# Substitutions in a nanobody against a Brucella cytoplasmic protein

A cysteine flanked by valine and glutamate side chains marks a helical, largely acidic site on a cytoplasmic protein from Brucella. The binder is a nanobody, numbered sequentially along its chain. All structures and outcomes here come from a structural model and are likely but untested predictions.

Target: MNTPSTIEHHTAEVVGHLVDVNDLVEAISSLSACIAADPGISRASQNAAASIVALCQRIDIALVKLCELEETRQ

Starting nanobody: QVQLQESGGGLVQAGGSLRLSCAASGSTSGIFLMGWYRQAPGKLRELVAAIFNNGRTIYADSVKGRFTISRDNAKNTVYLQMNSLKAEDTAVYYCNALDKARGRLRFYWGQGTQVTVSS

The predicted pose of the binder on its target:
């Protein structure tokens, strides 16, 4: 069983980590989108980069769910 | 797109108070968490305080009891009331907003405002 002070501490720590993870995901997504749009590389390489962008979008969905859980943590 | 504008920083003596403001503009309907982070030279950025849309607040242990975050929904503005300031509170303070519109998590940052606490 967690006290209100312990719960607040956990939420503050988790939110800080979510911010850090999102910064990395955004960087990966941005770089991969640039690669996917580069006409100077193979189509296979473009498709691989587009797949990374799609994976980043799936991670974003999970991050939103984690943020929502932290909003209501008891 | 969300734009964040901080104000209220400055130089203050230890034991004093400051109030920071952060106004959000643009497409703000998806924002569900706003707050303040700070970074001192040579240190990692750390969460100071944040407020969720449902009004729940969180604070770093180092500021609990001294700082209060609040929100004015009519102005899309959050405030950080900083009382009993200490030298270790010296840092650049950044406003942050988390937006979940369209199922994506986006973080927006202000440009930062310097807070300097002299002894």
């Amino acid at each position: 069983m967690n006290t209100p002070s312990t719960i607040e501490h956990h939420t503050a720590e988790v939110v800080g980590h979510l911010v850090d993870v999102n910064d990395l995901v955004e960087a990966i997504s941005s770089l991969s989108a640039c690669i996917a749009a580069d006409p100077g590389i193979s189509r296979a390489s473009q498709n691989a980069a587009a797949s990374i962008v799609a994976l980043c979008q799936r991670i974003d969905i999970a991050l939103v769910k984690l943020c929502e859980l932290e909003e209501t943590r008891q | 797109q969300v734009q964040l504008q901080e104000s209220g920083g400055g130089l203050v003596q230890a034991g004093g108070s400051l109030r920071l403001s952060c106004a959000a503009s643009g497409s703000t309907s998806g924002i569900f968490l706003m707050g303040w982070y700070r970074q001192a030279p040579g240190k990692l950025r750390e969460l100071v305080a944040a407020i969720f849309n449902n009004g729940r607040t969180i604070y770093a242990d180092s500021v609990k009891g001294r700082f209060t975050i609040s929100r004015d929904n009519a102005k899309n503005t959050v405030y950080l009331q900083m009382n009993s300031l200490k030298a270790e509170d010296t840092a650049v303070y950044y406003c942050n907003a988390l937006d979940k519109a369209r199922g994506r998590l986006r973080f927006y940052w202000g440009q930062g405002t310097q807070v300097t606490v002299s002894s």

At the outset, the binder's CDR2 lies against target E8, T11, A12, V15, E70 and E71. CDR1 touches target C67, while CDR3 spans V19 to E26 on one helix and L63 to E68 on another. Each round modifies the incumbent, the best design so far, and is judged against it.

## Round 1: L98P and G103Y

In CDR3, binder L98 rests on target C67, and G103 grazes target D60 and I61. With proline and tyrosine in their places, predicted binding is reduced, so the starting design stays.

The model finds no reliable pose. Either substitution could disturb the loop, since proline restricts the backbone and tyrosine adds bulk where glycine had no side chain.

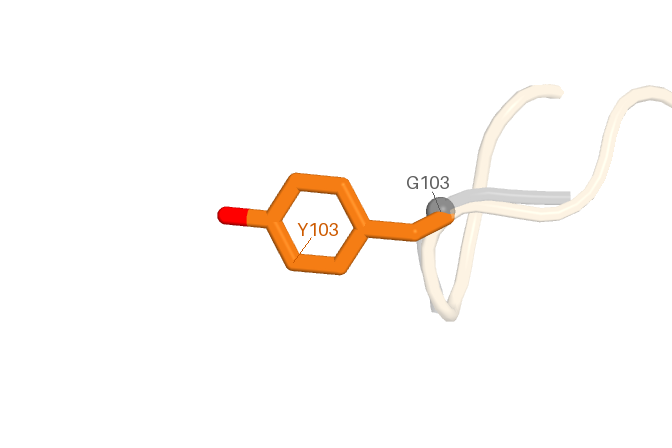
Binder G103Y, with no target residue near enough to draw; close-ups show old side chains in gray, new ones in orange and target residues in blue. Only one of the repeated predictions is pictured each time, with dashes for its possible hydrogen bonds; a bond that most other predictions lack is treated as absent in the text.

## Round 2: F52W and F107H

Binder F52 in CDR2 contacts target T11, E70 and E71, and F107 in CDR3 lies on target V19 and N22. The modelled interaction gets much stronger, and both substitutions enter the incumbent.

W52 reaches target V15 while retaining E70 and E71, and H107 hydrogen-bonds to target N22 and D23. The larger ring and the new polar bonds are both plausible contributors, but this round cannot separate them.

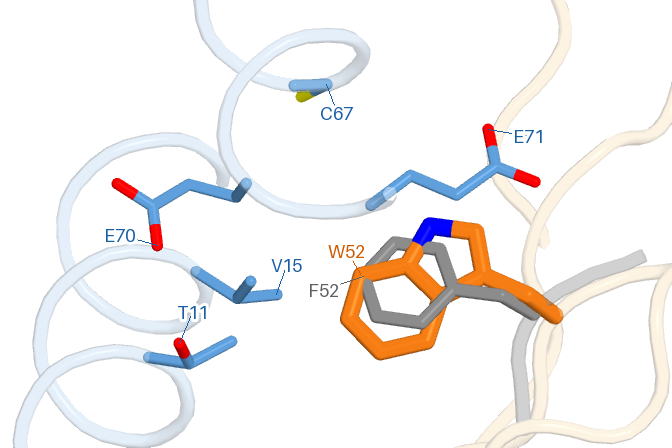
Binder F52W among target T11, V15, C67, E70 and E71.

## Round 3: Y59R

Binder Y59 in CDR2 now only brushes target A12. With arginine here, predicted binding is improved, and the substitution is carried forward.

R59 forms a salt bridge and a backbone hydrogen bond with target E8, while binder K64 gains contacts with target S5 and E8. A positive charge beside the glutamate probably accounts for the gain.

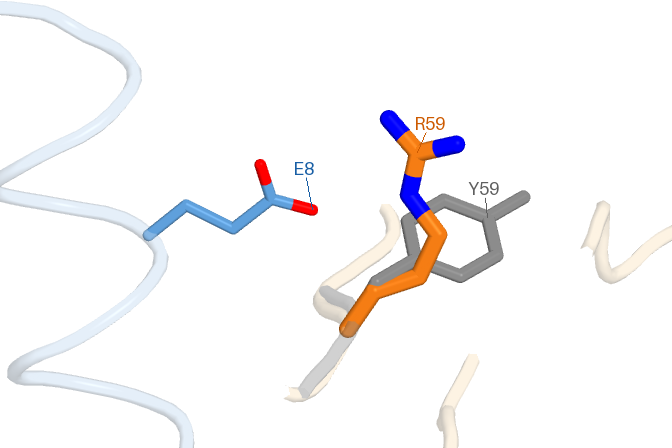
Binder Y59R beside target E8.

## Round 4: W52N and R104E

Binder W52 covers target V15, E70 and E71, and R104 in CDR3 leans on target Q57, D60 and I61. The predicted effect is strongly negative, and the incumbent stands.

No dependable pose emerges. Asparagine gives up the ring's broad surface, and glutamate brings negative charge near target D60; either could be responsible.

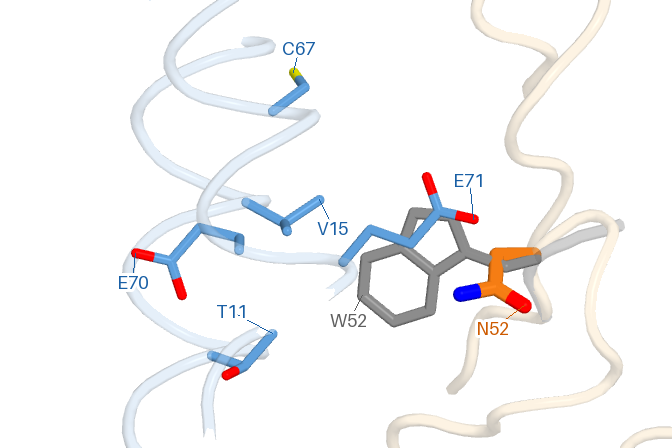
Binder W52N laid onto the earlier pose, with target T11, V15, C67, E70 and E71.

## Round 5: F32L

Binder F32 in CDR1 sits against target C67. Leucine is predicted to diminish binding greatly and is not kept.

L32 still touches C67, but binder R104 and L105 lose contacts with target D60, and R104 also leaves I61. The aromatic ring may help hold CDR3 in place, although the local contact does not explain so large a loss.

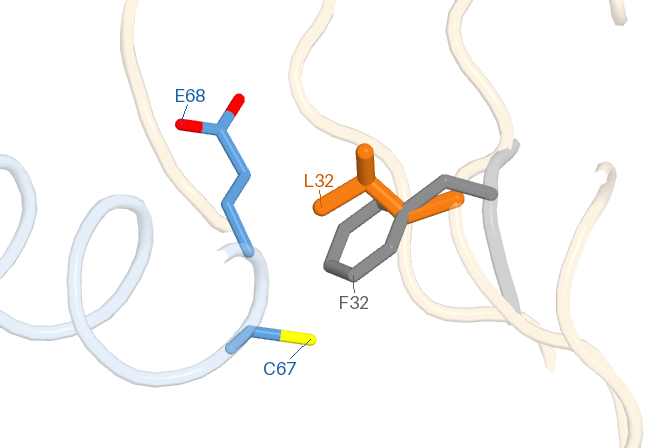
Binder F32L near target C67 and E68.

## Round 6: A101G and L105H

In CDR3, binder A101 has no lasting contact with the target. L105 nestles among target N22, L63, V64 and C67, and its backbone hydrogen-bonds to N22 and D60. The variant ranks lower and is set aside.

G101 makes no steady contact either, and H105 merely skims target E26. Losing the leucine's packing is the likelier cause, though glycine may also loosen the loop.

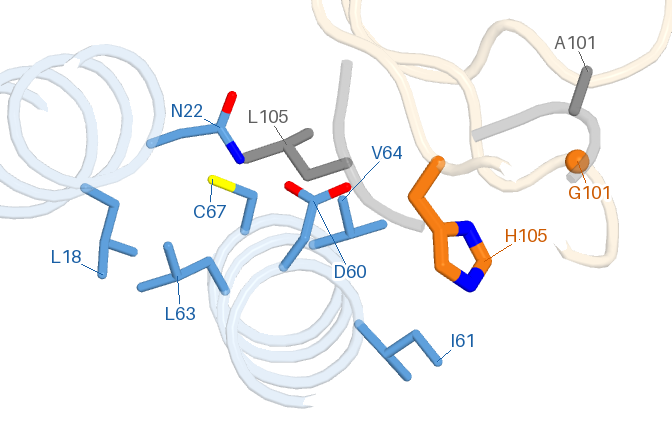
Binder L105H and A101G, with target L18, N22, D60, I61, L63, V64 and C67.

## Round 7: L105H

Binder L105, with its contacts around target L63, V64 and C67, now changes alone. Predicted binding is reduced, leaving the incumbent in place.

H105 makes only glancing contact with target D60 and V64. This substitution thus suffices for a loss like that of round 6, probably because a polar ring suits the nonpolar patch poorly.

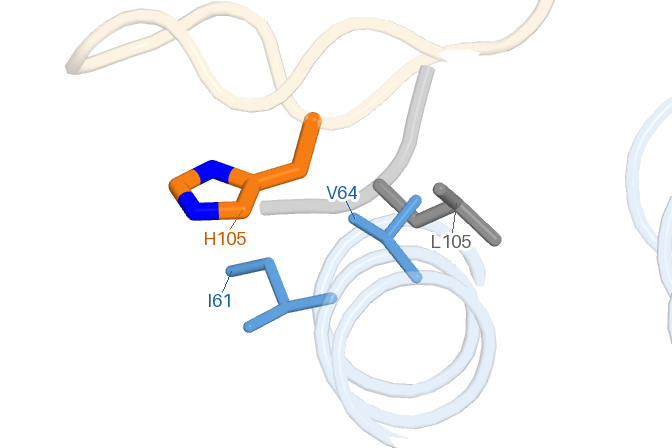
Binder L105H near target I61 and V64, with the old binder laid onto the new pose.

## Round 8: I58P

Binder I58 in CDR2 fits against target E8, T11, A12 and V15. The proline variant ranks far lower and is dropped.

Its pose is uncertain. Proline has less reach and no backbone NH, so it may both spoil the packing and distort the strand.

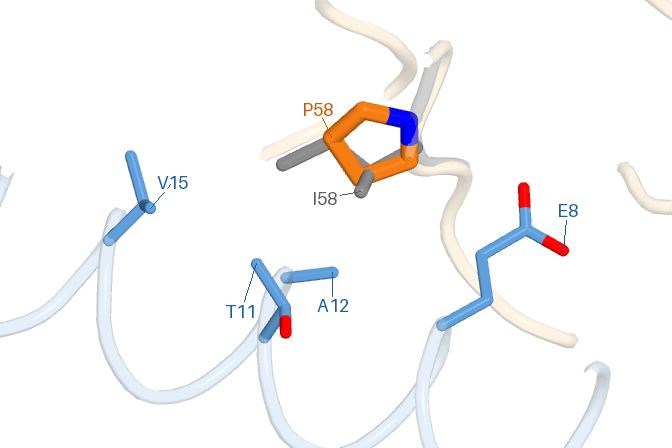
Binder I58P laid onto the earlier pose, with target E8, T11, A12 and V15.

## Round 9: I58F

Binder I58, on the same stretch from target E8 to V15, becomes phenylalanine. The predicted effect is strongly negative, so isoleucine remains.

Again the model cannot place the binder with confidence. Together with round 8, this suggests that the spot requires a particular shape as well as hydrophobicity.

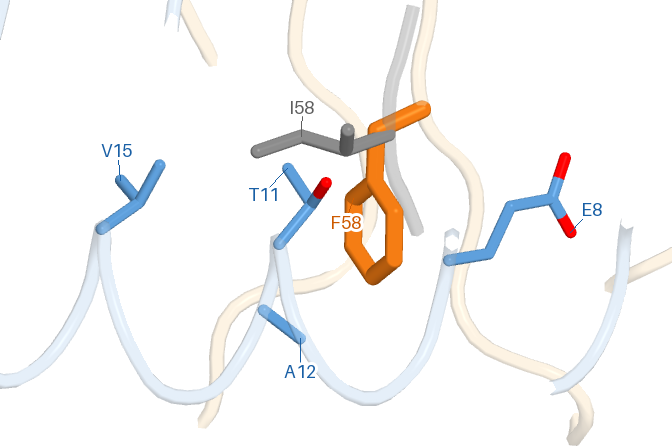
Binder I58F with target E8, T11, A12 and V15.

## Round 10: L105I

Binder L105, which touches target N22, D60, L63, V64 and C67, is exchanged for its isomer. The modelled interaction gets much weaker, and leucine is retained.

I105 keeps only L63 and V64, and both backbone hydrogen bonds disappear. Branching next to the backbone may alter the loop's fit. Since histidine also ranks lower, leucine's shape seems to matter.

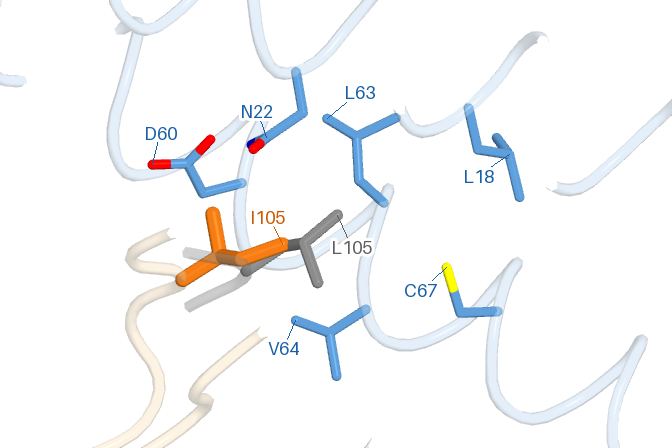
Binder L105I with target L18, N22, D60, L63, V64 and C67.

## Round 11: K100S and L105H

Binder K100 in CDR3 lies along target V64 and forms a salt bridge with E68; L105 occupies the neighbouring nonpolar patch. Predicted binding is greatly reduced, and neither substitution is adopted.

S100 scarcely reaches E68, and H105 rests only on V64. The drop exceeds that for L105H alone, suggesting that the lysine's length and charge contribute.

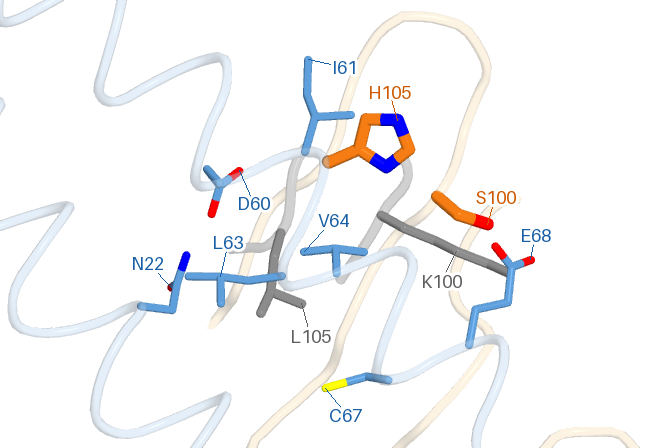
Binder K100S and L105H, with target N22, D60, I61, L63, V64, C67 and E68.

## Round 12: R104D

Binder R104 lies against target Q57, D60 and I61. Aspartate ranks far lower, so arginine stays.

The model settles on no reliable pose. Repulsion from the acidic surface around target D60 would fit both this result and round 4, though the lost arginine packing may also count.

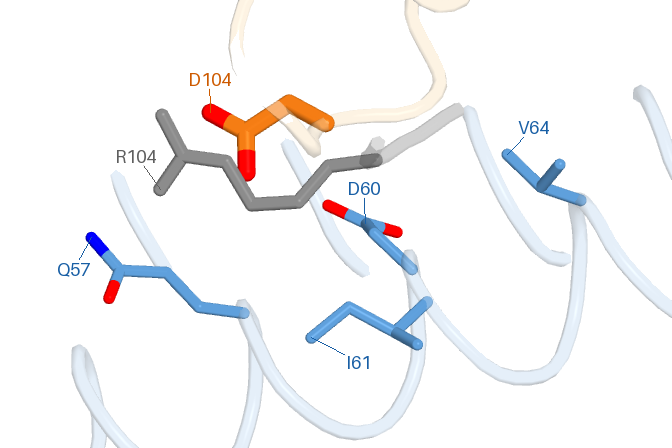
Binder R104D laid onto the earlier pose, with target Q57, D60, I61 and V64.

## Round 13: R59F

Binder R59 holds target E8 through its charge and its backbone. Phenylalanine is predicted to diminish binding and is not taken forward.

F59 only brushes target A12, much as tyrosine did. An uncharged ring apparently cannot replace the salt bridge.

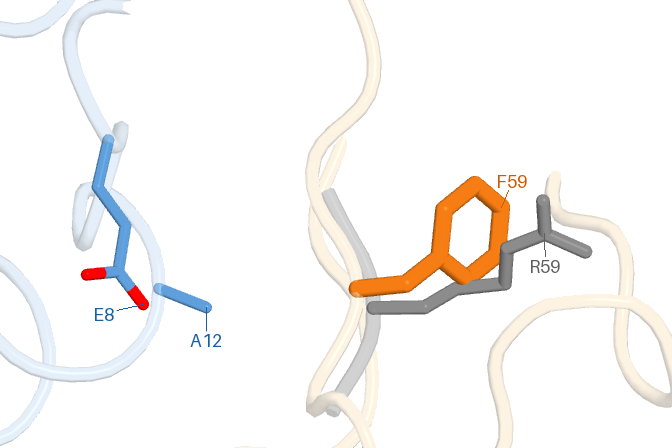
Binder R59F near target E8 and A12.

## Round 14: L98W

In the incumbent, binder L98 touches target V19. With tryptophan, the modelled interaction gets weaker, and the incumbent holds.

W98 spreads over target L18, V19 and N22, but binder R45 loses its salt bridge with target D23, and R104 leaves target Q57 and D60. The added bulk may displace more useful contacts than it creates.

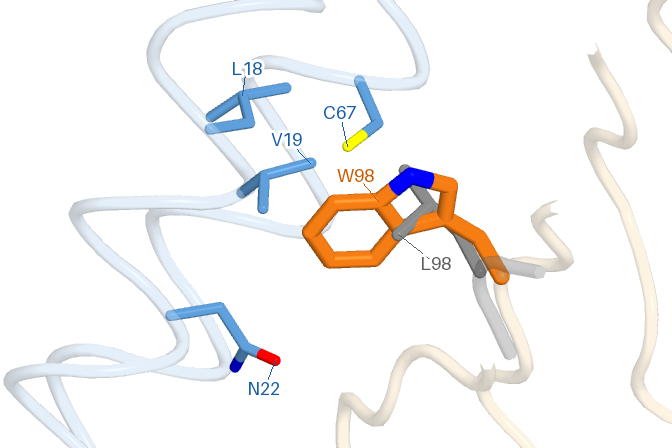
Binder L98W with target L18, V19, N22 and C67.

## Round 15: R59Y and K100L

Binder R59 pairs with target E8, while K100 pairs with target E68 and touches V64. The predicted effect is strongly negative, and both basic residues stay.

No trustworthy pose results. Tyrosine at 59 was only a moderate disadvantage in the round 3 comparison, so losing the second salt bridge probably adds to the cost.

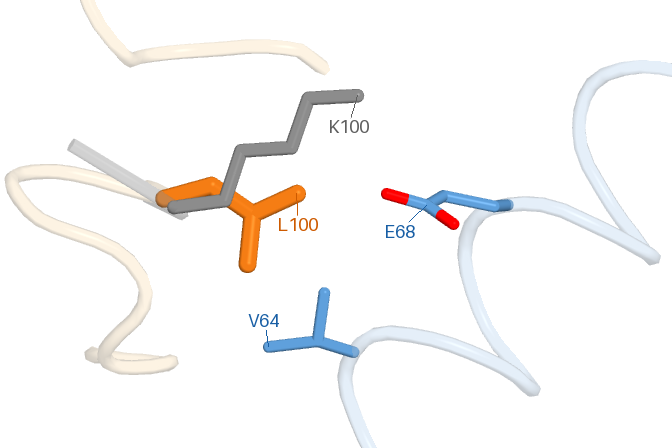
Binder K100L near target V64 and E68.

## Round 16: R59N and G103N

Binder R59 bonds to target E8, and G103 lightly touches target I61 and V64. The double asparagine variant ranks far lower and is discarded.

N59 hydrogen-bonds to E8 but cannot form a salt bridge. N103 adds no contact, while binder R104 slips off target Q57 and I61. Lost charge, an altered CDR3 or both could explain the drop.

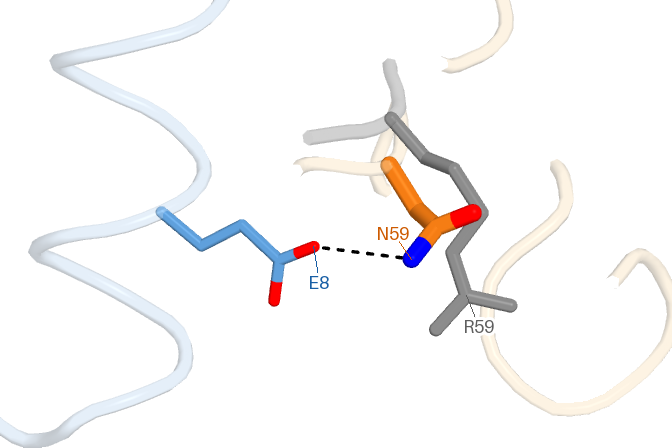
Binder R59N beside target E8.

## Round 17: R59M

Binder R59, the partner of target E8, becomes methionine. Predicted binding is reduced, so the incumbent continues.

M59 hardly touches E8, and binder I58 and K64 also lose their packing against it. Methionine is long and flexible like arginine, which points to charge as the missing property.

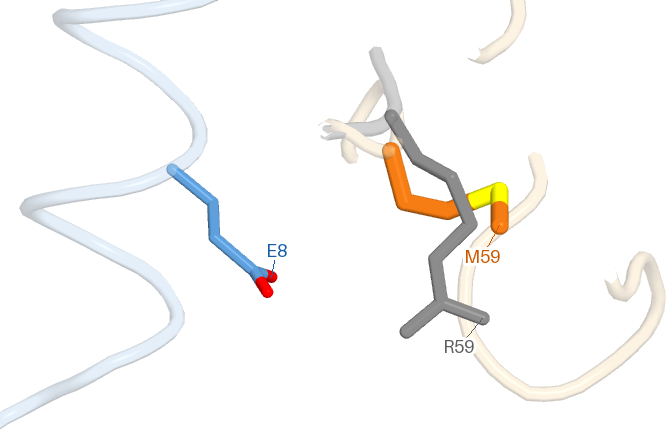
Binder R59M beside target E8.

## Round 18: D99P and H107F

In CDR3, binder D99 has no persistent target contact, and H107 hydrogen-bonds to target N22 and D23. The pair is predicted to boost binding and becomes the incumbent.

P99 just grazes target V64. The restored F107 lies on target V19 and N22, with a backbone hydrogen bond to N22, and binder F32, L33 and W52 gain contacts at target C67 or E68. Proline may stiffen the loop and removes a negative charge near an acidic target, but its share cannot be separated from phenylalanine's.

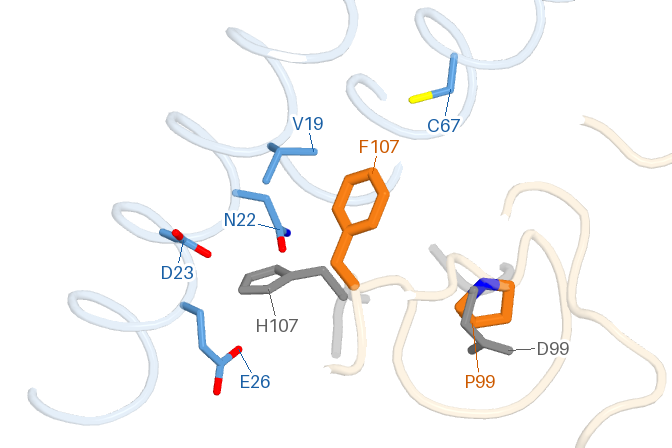
Binder H107F and D99P, with target V19, N22, D23, E26 and C67.

## The resulting design

The round 18 design is the best overall. It differs from the start by F52W, Y59R and D99P, ranks far higher, and has a confidently modelled interface.

Final nanobody: QVQLQESGGGLVQAGGSLRLSCAASGSTSGIFLMGWYRQAPGKLRELVAAIWNNGRTIRADSVKGRFTISRDNAKNTVYLQMNSLKAEDTAVYYCNALPKARGRLRFYWGQGTQVTVSS

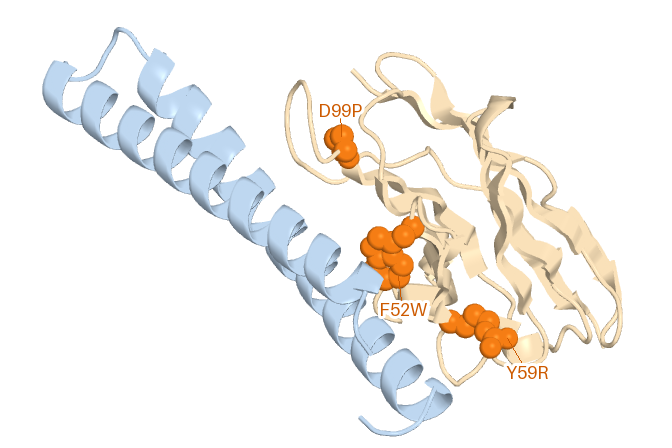
The final complex, with the target in pale blue, the binder in pale orange and side chains that differ from the start as orange spheres.

## What the target wants from a binder

The predictions favor positive charges facing the target's acidic residues. In the final model, binder R59 and K64 pair with target E8, K100 with E68, R104 and R106 with E26, and R45 with D20 and D23. The evidence is clearest at position 59, where tyrosine, phenylalanine and methionine each rank below arginine.

Between these charges, the predictions favor closely fitted nonpolar side chains: binder I58 on target T11, A12 and V15, F32 and L98 at C67, and L105 beside V64. Binder W52, spanning target V15 to E71, and P99 with F107 also belong to the best design, though each arrived in a paired substitution.

The modelled results argue against acidic residues at binder position 104, loss of charge at 59 or 100, proline or phenylalanine at 58, and tryptophan at 98. Even conservative substitutions call for care, since F32L and L105I each carry a large predicted cost.